The binder covered a surface made of a helix, neighboring strands and several loops on a DUF4268 domain-containing protein from Flavobacteriaceae.

Target sequence: MFSKDESKQIRQEFWTSFGKEYPKKWVLYNTKIKDLSLKFTFTTKKALVSIDVETYDEIIKEYYYDKLVSLKNILISEYISDIIYDQNYQLDNEKVISRVYVVLDNVSIHNRNTWEKTMQFLSQNMTKLEEFFIEYSDYIKS

Starting sequence of the 64-residue minibinder: MTEVQILKEIVEALDDAENMLEVKISSKGGATPATIKAFMTVSNTLDYYQEELRKAKERAAAAQ

In silico complex, binder last:
């Protein structure tokens, strides 16, 4: 069990190590679509790679989510077969976003033994998710 | 605005900032000493206001 200060130190160590091991300039917030971002998540229970639609405007959120749903068959068949669509994903801060994601269970940022497996998961899936996003971004934006 | 609503907005803003800093650290060339310090500072401030929000919610519930 880690203190809050130890947990923060471990989190920055993980992301520093990940950036060194997989040195790539990821898209992330630089999607050119204001309310869309590509995110890494790594908690004490799981890791995710996701496209997040985050806005207080429910009409805009539904618009982008529906665009992503229309591409579901392509995303699954050509990029990431185990992707999950969740229109109303609740974040830990209680904000509700739309999230299209793939998950790795039974890993923990507090467990260094799971770091290598998680880094591989994060890098492999974000590479595929970025390829998908770049290919279809003009359609999603429209 | 109520005390709870004000604290919710502060926590949300700090959480967004922490996420952006974590994202920056994960990218090539982003883990500079300045960025790591900023991440730690924002994360500590977020912890402070998360506890203040928890306490404010308890006070509001007790007043019902």
């Amino acid at each position: 069990m880690f203190s809050k200060d130890e947990s923060k130190q471990i989190r920055q160590e993980f992301w520093t190590s990940f950036g060194k091991e997989y040195p790539k300039k990821w898209v992330l917030y630089n999607t050119k679509i204001k309310d869309l971002s590509l995110k890494f998540t790594f908690t004490t229970k799981k890791a995710l790679v996701s496209i997040d639609v985050e806005t207080y405007d429910e009409i805009i959120k539904e618009y982008y989510y529906d665009k992503l749903v229309s591409l579901k068959n392509i995303l699954i068949s050509e990029y990431i077969s185990d992707i999950i669509y969740d229109q109303n994903y609740q974040l830990d801060n209680e904000k509700v976003i739309s999230r299209v994601y793939v998950v790795l269970d039974n890993v923990s940022i507090h467990n260094r033994n799971t770091w290598e497996k998680t880094m591989q998961f994060l890098s492999q899936n974000m590479t595929k998710l970025e390829e998908f996003f770049i290919e279809y971004s003009d359609y999603i934006k429209s | 605005m109520t005390e709870v609503q004000i604290l919710k907005e502060i926590v949300e803003a700090l959480d967004d900032a922490e996420n952006m800093l974590e994202v920056k650290i994960s990218s090539k060339g982003g883990a500079t000493p300045a960025t790591i310090k900023a991440f730690m500072t924002v994360s500590n401030t977020l912890d402070y206001y998360q506890e203040e929000l928890r306490k404010a919610k308890e006070r509001a519930a007790a007043a019902q």

The binder's first helix ran from target Asn93 and Lys95, past Tyr29, to Trp15 and Phe18. Its second helix lay against target Lys8, Arg11 and Gln12. All structures and binding effects described here, however plausible, were computed rather than measured. Each step made one edit to the parent sequence, meaning the best design up to that point.

The first step, Ser26→Arg, replaced a small residue of the binder's first helix that rested against target Trp15 and Phe18. The variant ranked lower than the parent sequence and was set aside. It could not be placed on the target with confidence, so its contacts were unknown. A long, charged side chain was probably hard to accommodate against these aromatic rings.

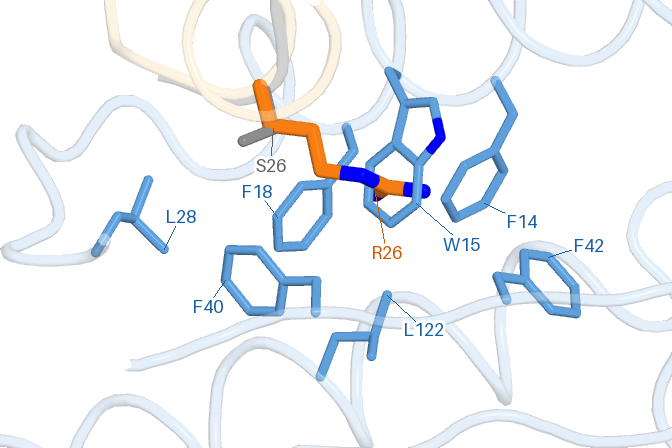
Ser26→Arg is overlaid on the parent's pose near target Trp15, Phe18 and Phe40, with the old side chain gray, the new one orange and target residues blue. These views use one predicted model apiece and draw its polar contacts as dashes; the text goes by what most predictions agree on, which may be fewer bonds.

Glu12→Trp changed a first-helix glutamate that hydrogen-bonded to target Tyr56 and formed a salt bridge with target Lys95. Predicted binding was far stronger, and the variant became the parent sequence. The tryptophan lay against target Tyr56, Asn93 and Lys95 and hydrogen-bonded to the Asn93 backbone, while binder Glu9 picked up a hydrogen bond to Tyr56. An indole offers both a broad face and a hydrogen-bond donor, which together probably outweighed the lost charge pair.

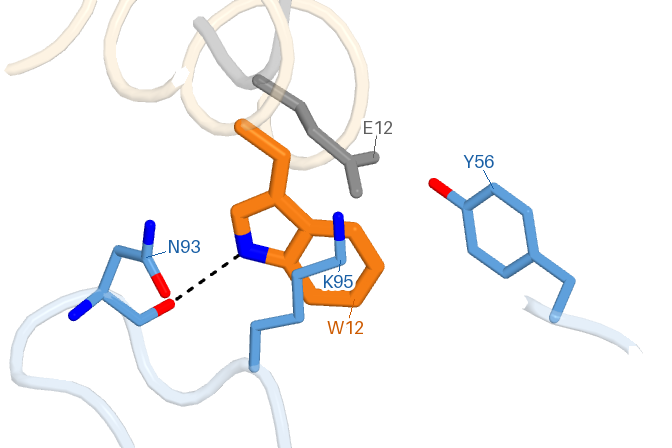
Glu12→Trp is shown with target Tyr56, Asn93 and Lys95.

One turn earlier in the helix, Glu9→Phe replaced the glutamate that now touched and hydrogen-bonded to target Tyr56. The ranking hardly moved, and the edit was not kept. The phenylalanine only grazed the tyrosine, so the two rings apparently gained little from being neighbors.

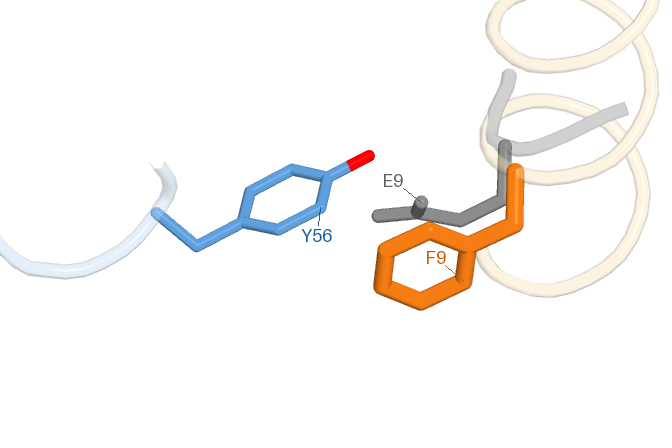
Glu9→Phe is shown beside target Tyr56.

In the binder's second helix, Asn44→Asp altered a hydrogen-bond partner of target Lys8. The variant performed about as well in silico as the parent sequence, which was retained. The aspartate formed a salt bridge with Lys8 but also sat near target Asp5, so attraction and repulsion may have cancelled.

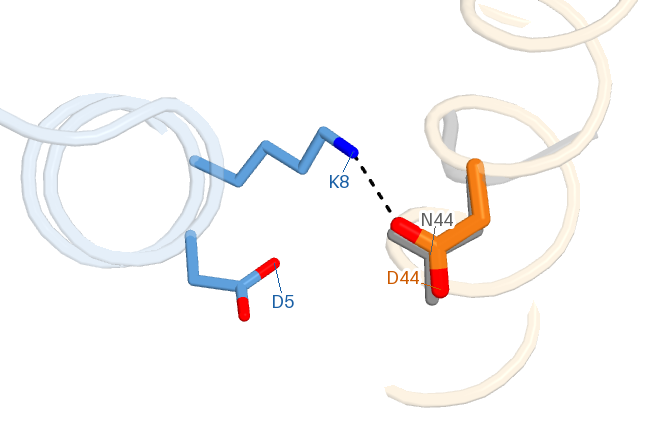
Asn44→Asp appears with target Asp5 and Lys8.

Phe39→Ser removed a second-helix ring that lay across target Lys8, Arg11 and Gln12. The edit was predicted to impair binding and was dropped. Serine made no lasting contact, and binder Ala31 and Ile36 lost touch with target Thr16 and Gln12, respectively, although binder Asp16 gained a salt bridge to target Lys39. Long polar side chains have hydrocarbon stems, and by covering these the ring probably held this side of the binder against the target helix.

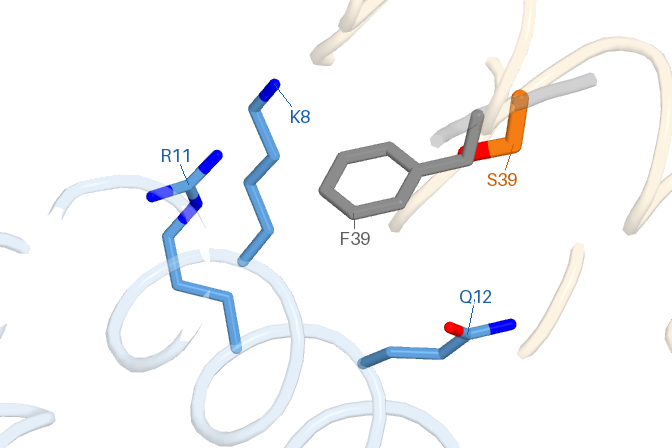
Phe39→Ser is shown with target Lys8, Arg11 and Gln12.

The next step, Val23→Asn, put an amide in place of a first-helix valine that contacted target Leu28 and Tyr29. This variant outperformed the parent sequence in silico by a wide margin and replaced it. Asparagine kept both contacts and added a hydrogen bond to the backbone of target Phe40, a residue that binder Ser26 now touched as well. A compact polar side chain probably suited this spot beside a strand backbone better than a purely hydrophobic one.

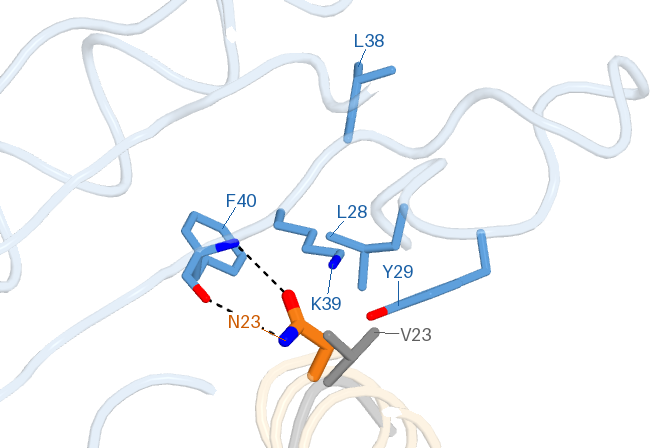
Val23→Asn is shown among target Leu28, Tyr29 and Phe40.

Glu9→Arg reversed the charge of a binder residue that hydrogen-bonded to target Tyr56. Predicted binding was essentially unchanged, so glutamate stayed. The arginine leaned on the tyrosine instead, apparently exchanging one modest interaction for another.

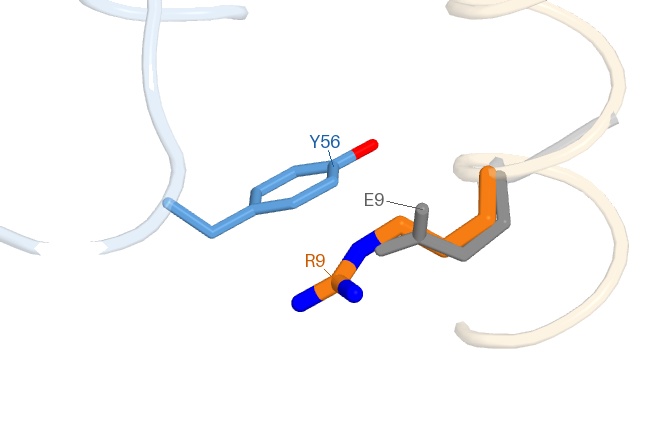
Glu9→Arg appears next to target Tyr56.

Ser26→Gly removed the binder side chain that sat against target Trp15, Phe18 and Phe40. The variant ranked higher and became the parent sequence. Glycine itself only brushed target Trp15, Phe18, Gly19 and Trp26. Elsewhere, binder Asn19 gained hydrogen bonds to target Tyr29 and the Phe40 backbone, and binder Asp16 paired with target Lys39, while binder Asn23 lost its contact with Tyr29. Clearing a tight spot may have let the first helix settle into a position better suited to these polar interactions.

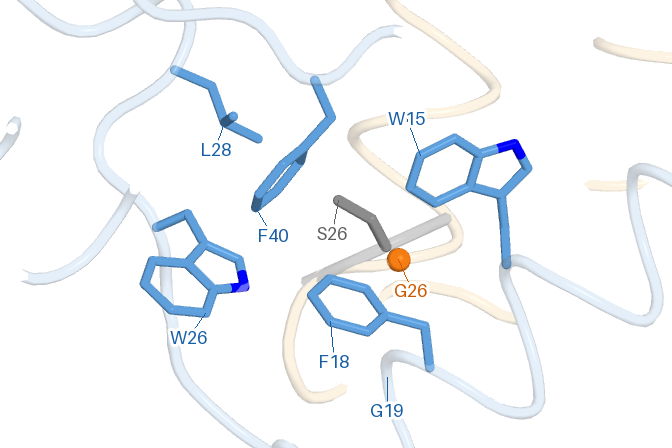
Ser26→Gly is shown with target Trp15, Phe18, Gly19, Trp26 and Phe40.

Glu22→Trp replaced a first-helix residue that formed a salt bridge with target Arg11 and both touched and hydrogen-bonded to target Trp15. Predicted binding was weaker, and the edit was discarded. The new ring contacted both target residues, but binder Asn19 lost its bond to the target Phe40 backbone, and binder Phe39 came away from target Lys8 and Arg11. The bulk of the indole probably disturbed the fit around it.

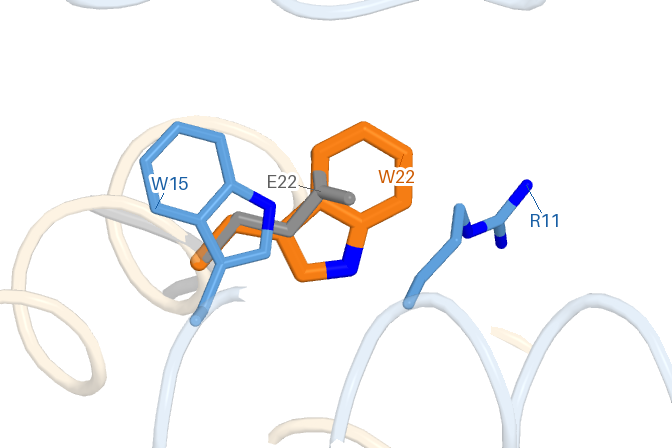
Glu22→Trp is shown beside target Arg11 and Trp15.

Glu22→Leu exchanged the same partner of target Arg11 and Trp15 for a medium-sized aliphatic residue. It ranked about level with the parent sequence and was not adopted. Leucine stayed against Trp15 without either polar interaction. At target Tyr29, binder Asp16 gained a contact and binder Asn19 lost its hydrogen bond. Since the salt bridge could be given up at little cost, size was the likelier problem with tryptophan.

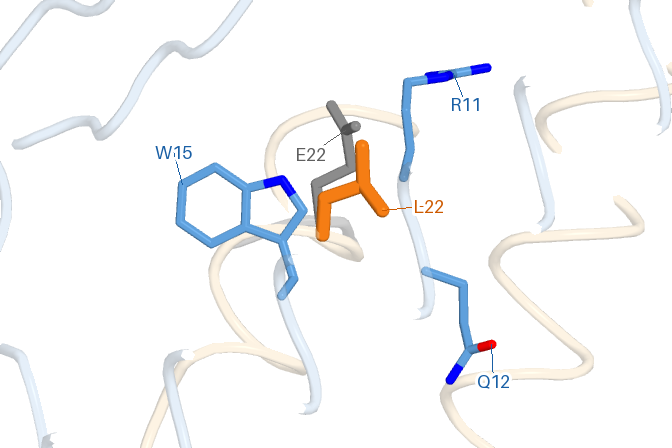
Glu22→Leu appears with target Arg11, Gln12 and Trp15.

Glu9→Arg was then made in the current parent sequence, where the glutamate had no persistent contact with the target. The edit was again neutral in silico and was left out. Arginine reached target Tyr56, but that contact seemed to add little.

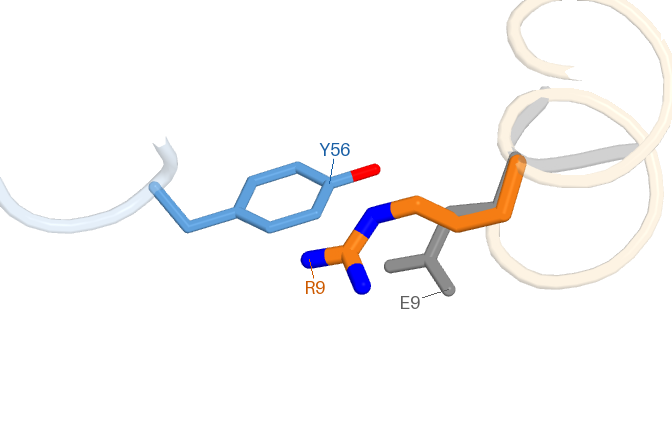
Glu9→Arg in the Gly26 background is shown near target Tyr56.

In the loop between the binder's helices, Lys28→Ala shortened a residue that lay along target Pro23, Lys24 and Lys25 and shared a main-chain hydrogen bond with Lys24. Predicted binding stayed about the same, and lysine was retained. Alanine lost only the Lys25 contact. A bond between two backbones needs no particular side chain, which may explain the tolerance.

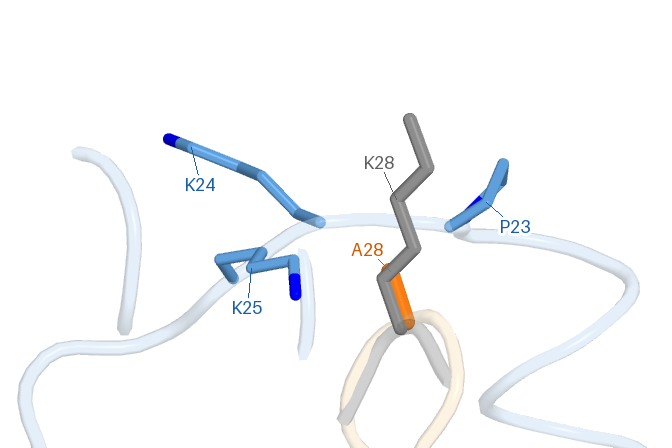
Lys28→Ala is shown along target Pro23, Lys24 and Lys25.

Asn23→Thr changed the binder residue that touched target Leu28 and Phe40 and hydrogen-bonded to the Phe40 backbone. The two designs ranked about equally, so asparagine remained. Threonine rested on target Trp15 and Phe40 without that bond, and binder Phe39 lost contact with target Lys8 and Gln12. The backbone bond alone was therefore unlikely to explain asparagine's advantage over valine. Threonine resembles valine in shape but carries a hydroxyl, which suggests that polarity or the fit against Phe40 mattered more.

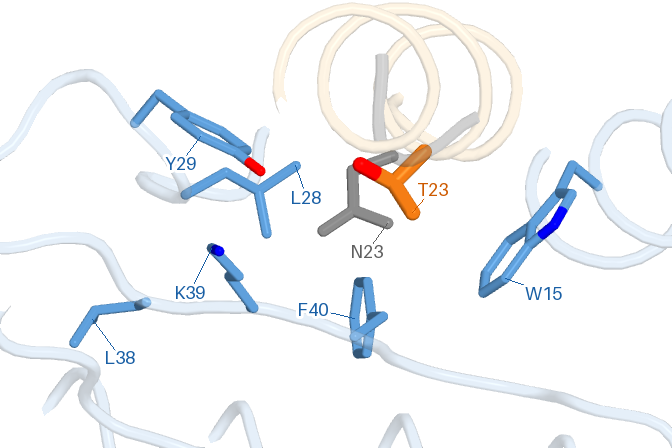
Asn23→Thr appears among target Trp15, Leu28 and Phe40.

Ile25→Val trimmed a first-helix side chain in contact with target Trp15 and Thr16. The edit had no clear effect on predicted binding and was not carried forward. Valine reached both residues and so probably supplied enough hydrophobic surface, although binder Glu22 lost its hydrogen bond to Trp15.

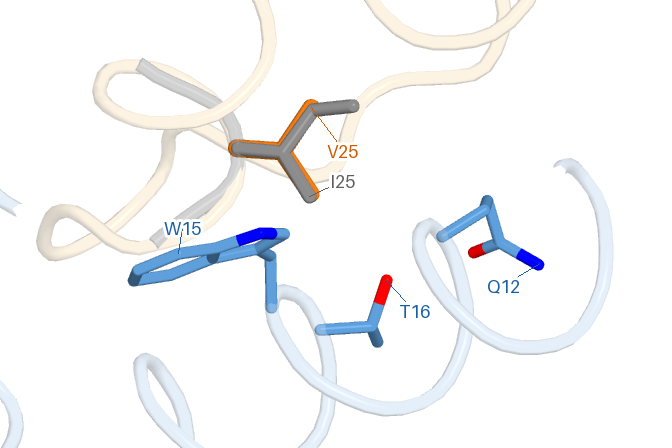
Ile25→Val is shown with target Gln12, Trp15 and Thr16.

Ser43→Thr added a methyl group to a second-helix residue that touched target Lys8 and hydrogen-bonded to target Arg11. The variant roughly matched the parent sequence in silico and did not replace it. Threonine preserved both interactions, presumably because it is also small and bears a hydroxyl. The bond from binder Glu22 to target Trp15 and the contact from binder Phe39 to target Lys8 were lost without evident cost.

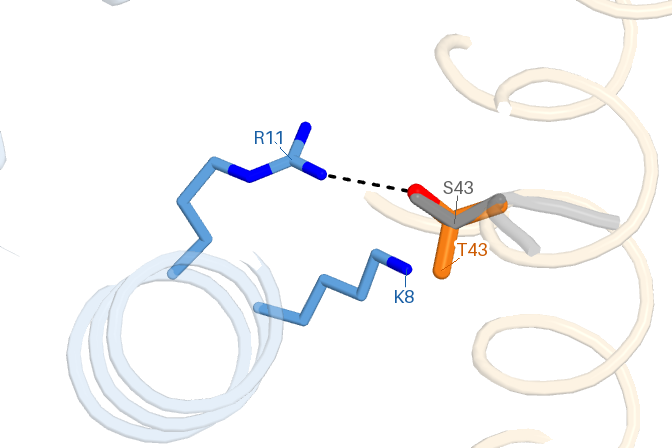
Ser43→Thr is shown beside target Lys8 and Arg11.

Met40→Gln placed a polar residue where a second-helix methionine lay against target Lys8 and Gln12. Predicted binding was comparable, and methionine stayed. Glutamine hydrogen-bonded to Gln12, while binder Asn19 and Glu22 lost their bonds to target Phe40 and Trp15, respectively, and binder Ala31 left target Thr16. The contacts did not readily explain why these losses mattered so little.

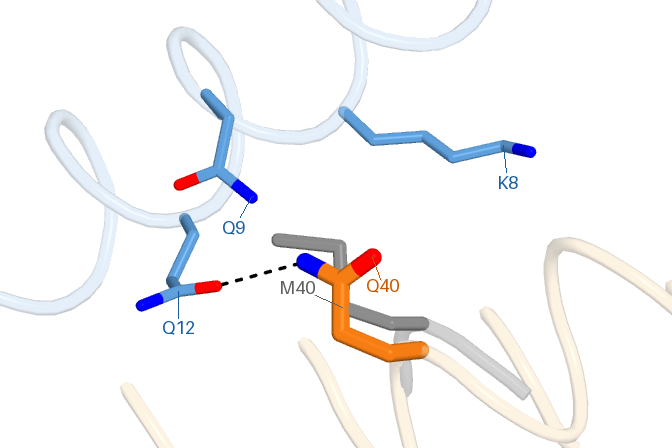
Met40→Gln appears with target Lys8, Gln9 and Gln12.

Ser27→Ala removed the hydroxyl from a binder loop residue that only skimmed target Lys24, Trp26 and Leu28. The variant ranked alongside the parent sequence, which was kept. Alanine made similarly faint contact with target Gly19, Lys24 and Trp26, suggesting that neither side chain contributed much.

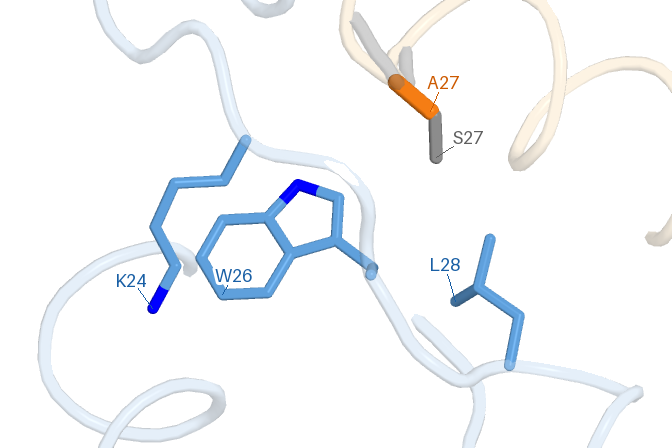
Ser27→Ala is shown near target Lys24, Trp26 and Leu28.

The best design overall carried Glu12→Trp/Val23→Asn/Ser26→Gly. It ranked far higher than the starting sequence, and its interface was modelled with confidence.

Final sequence: MTEVQILKEIVWALDDAENMLENKIGSKGGATPATIKAFMTVSNTLDYYQEELRKAKERAAAAQ

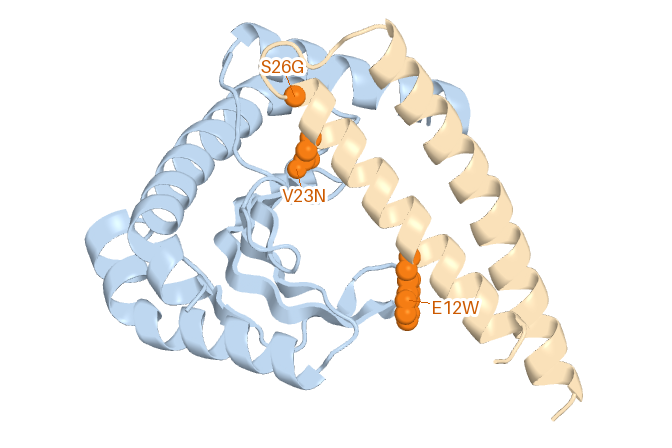
The whole complex is shown with the target pale blue, the binder pale orange and the edited positions 12, 23 and 26 marked by orange spheres.

Against this target, the predictions favored a binder with two aromatic anchors: tryptophan at position 12 against target Asn93 and Lys95, and phenylalanine at position 39 across target Lys8, Arg11 and Gln12. They also favored a compact polar residue, asparagine or threonine, at binder position 23 beside target Phe40, and glycine at position 26, facing target Trp15 and Phe18. Binder position 22 accepted a medium-sized side chain, whether glutamate or leucine, and positions 9, 25, 27, 28, 40, 43 and 44 tolerated the edits tried without gaining from them. The choices to avoid, as far as predicted binding went, were arginine at binder position 26, a ring as large as tryptophan at 22, and a small polar residue in place of the ring at 39.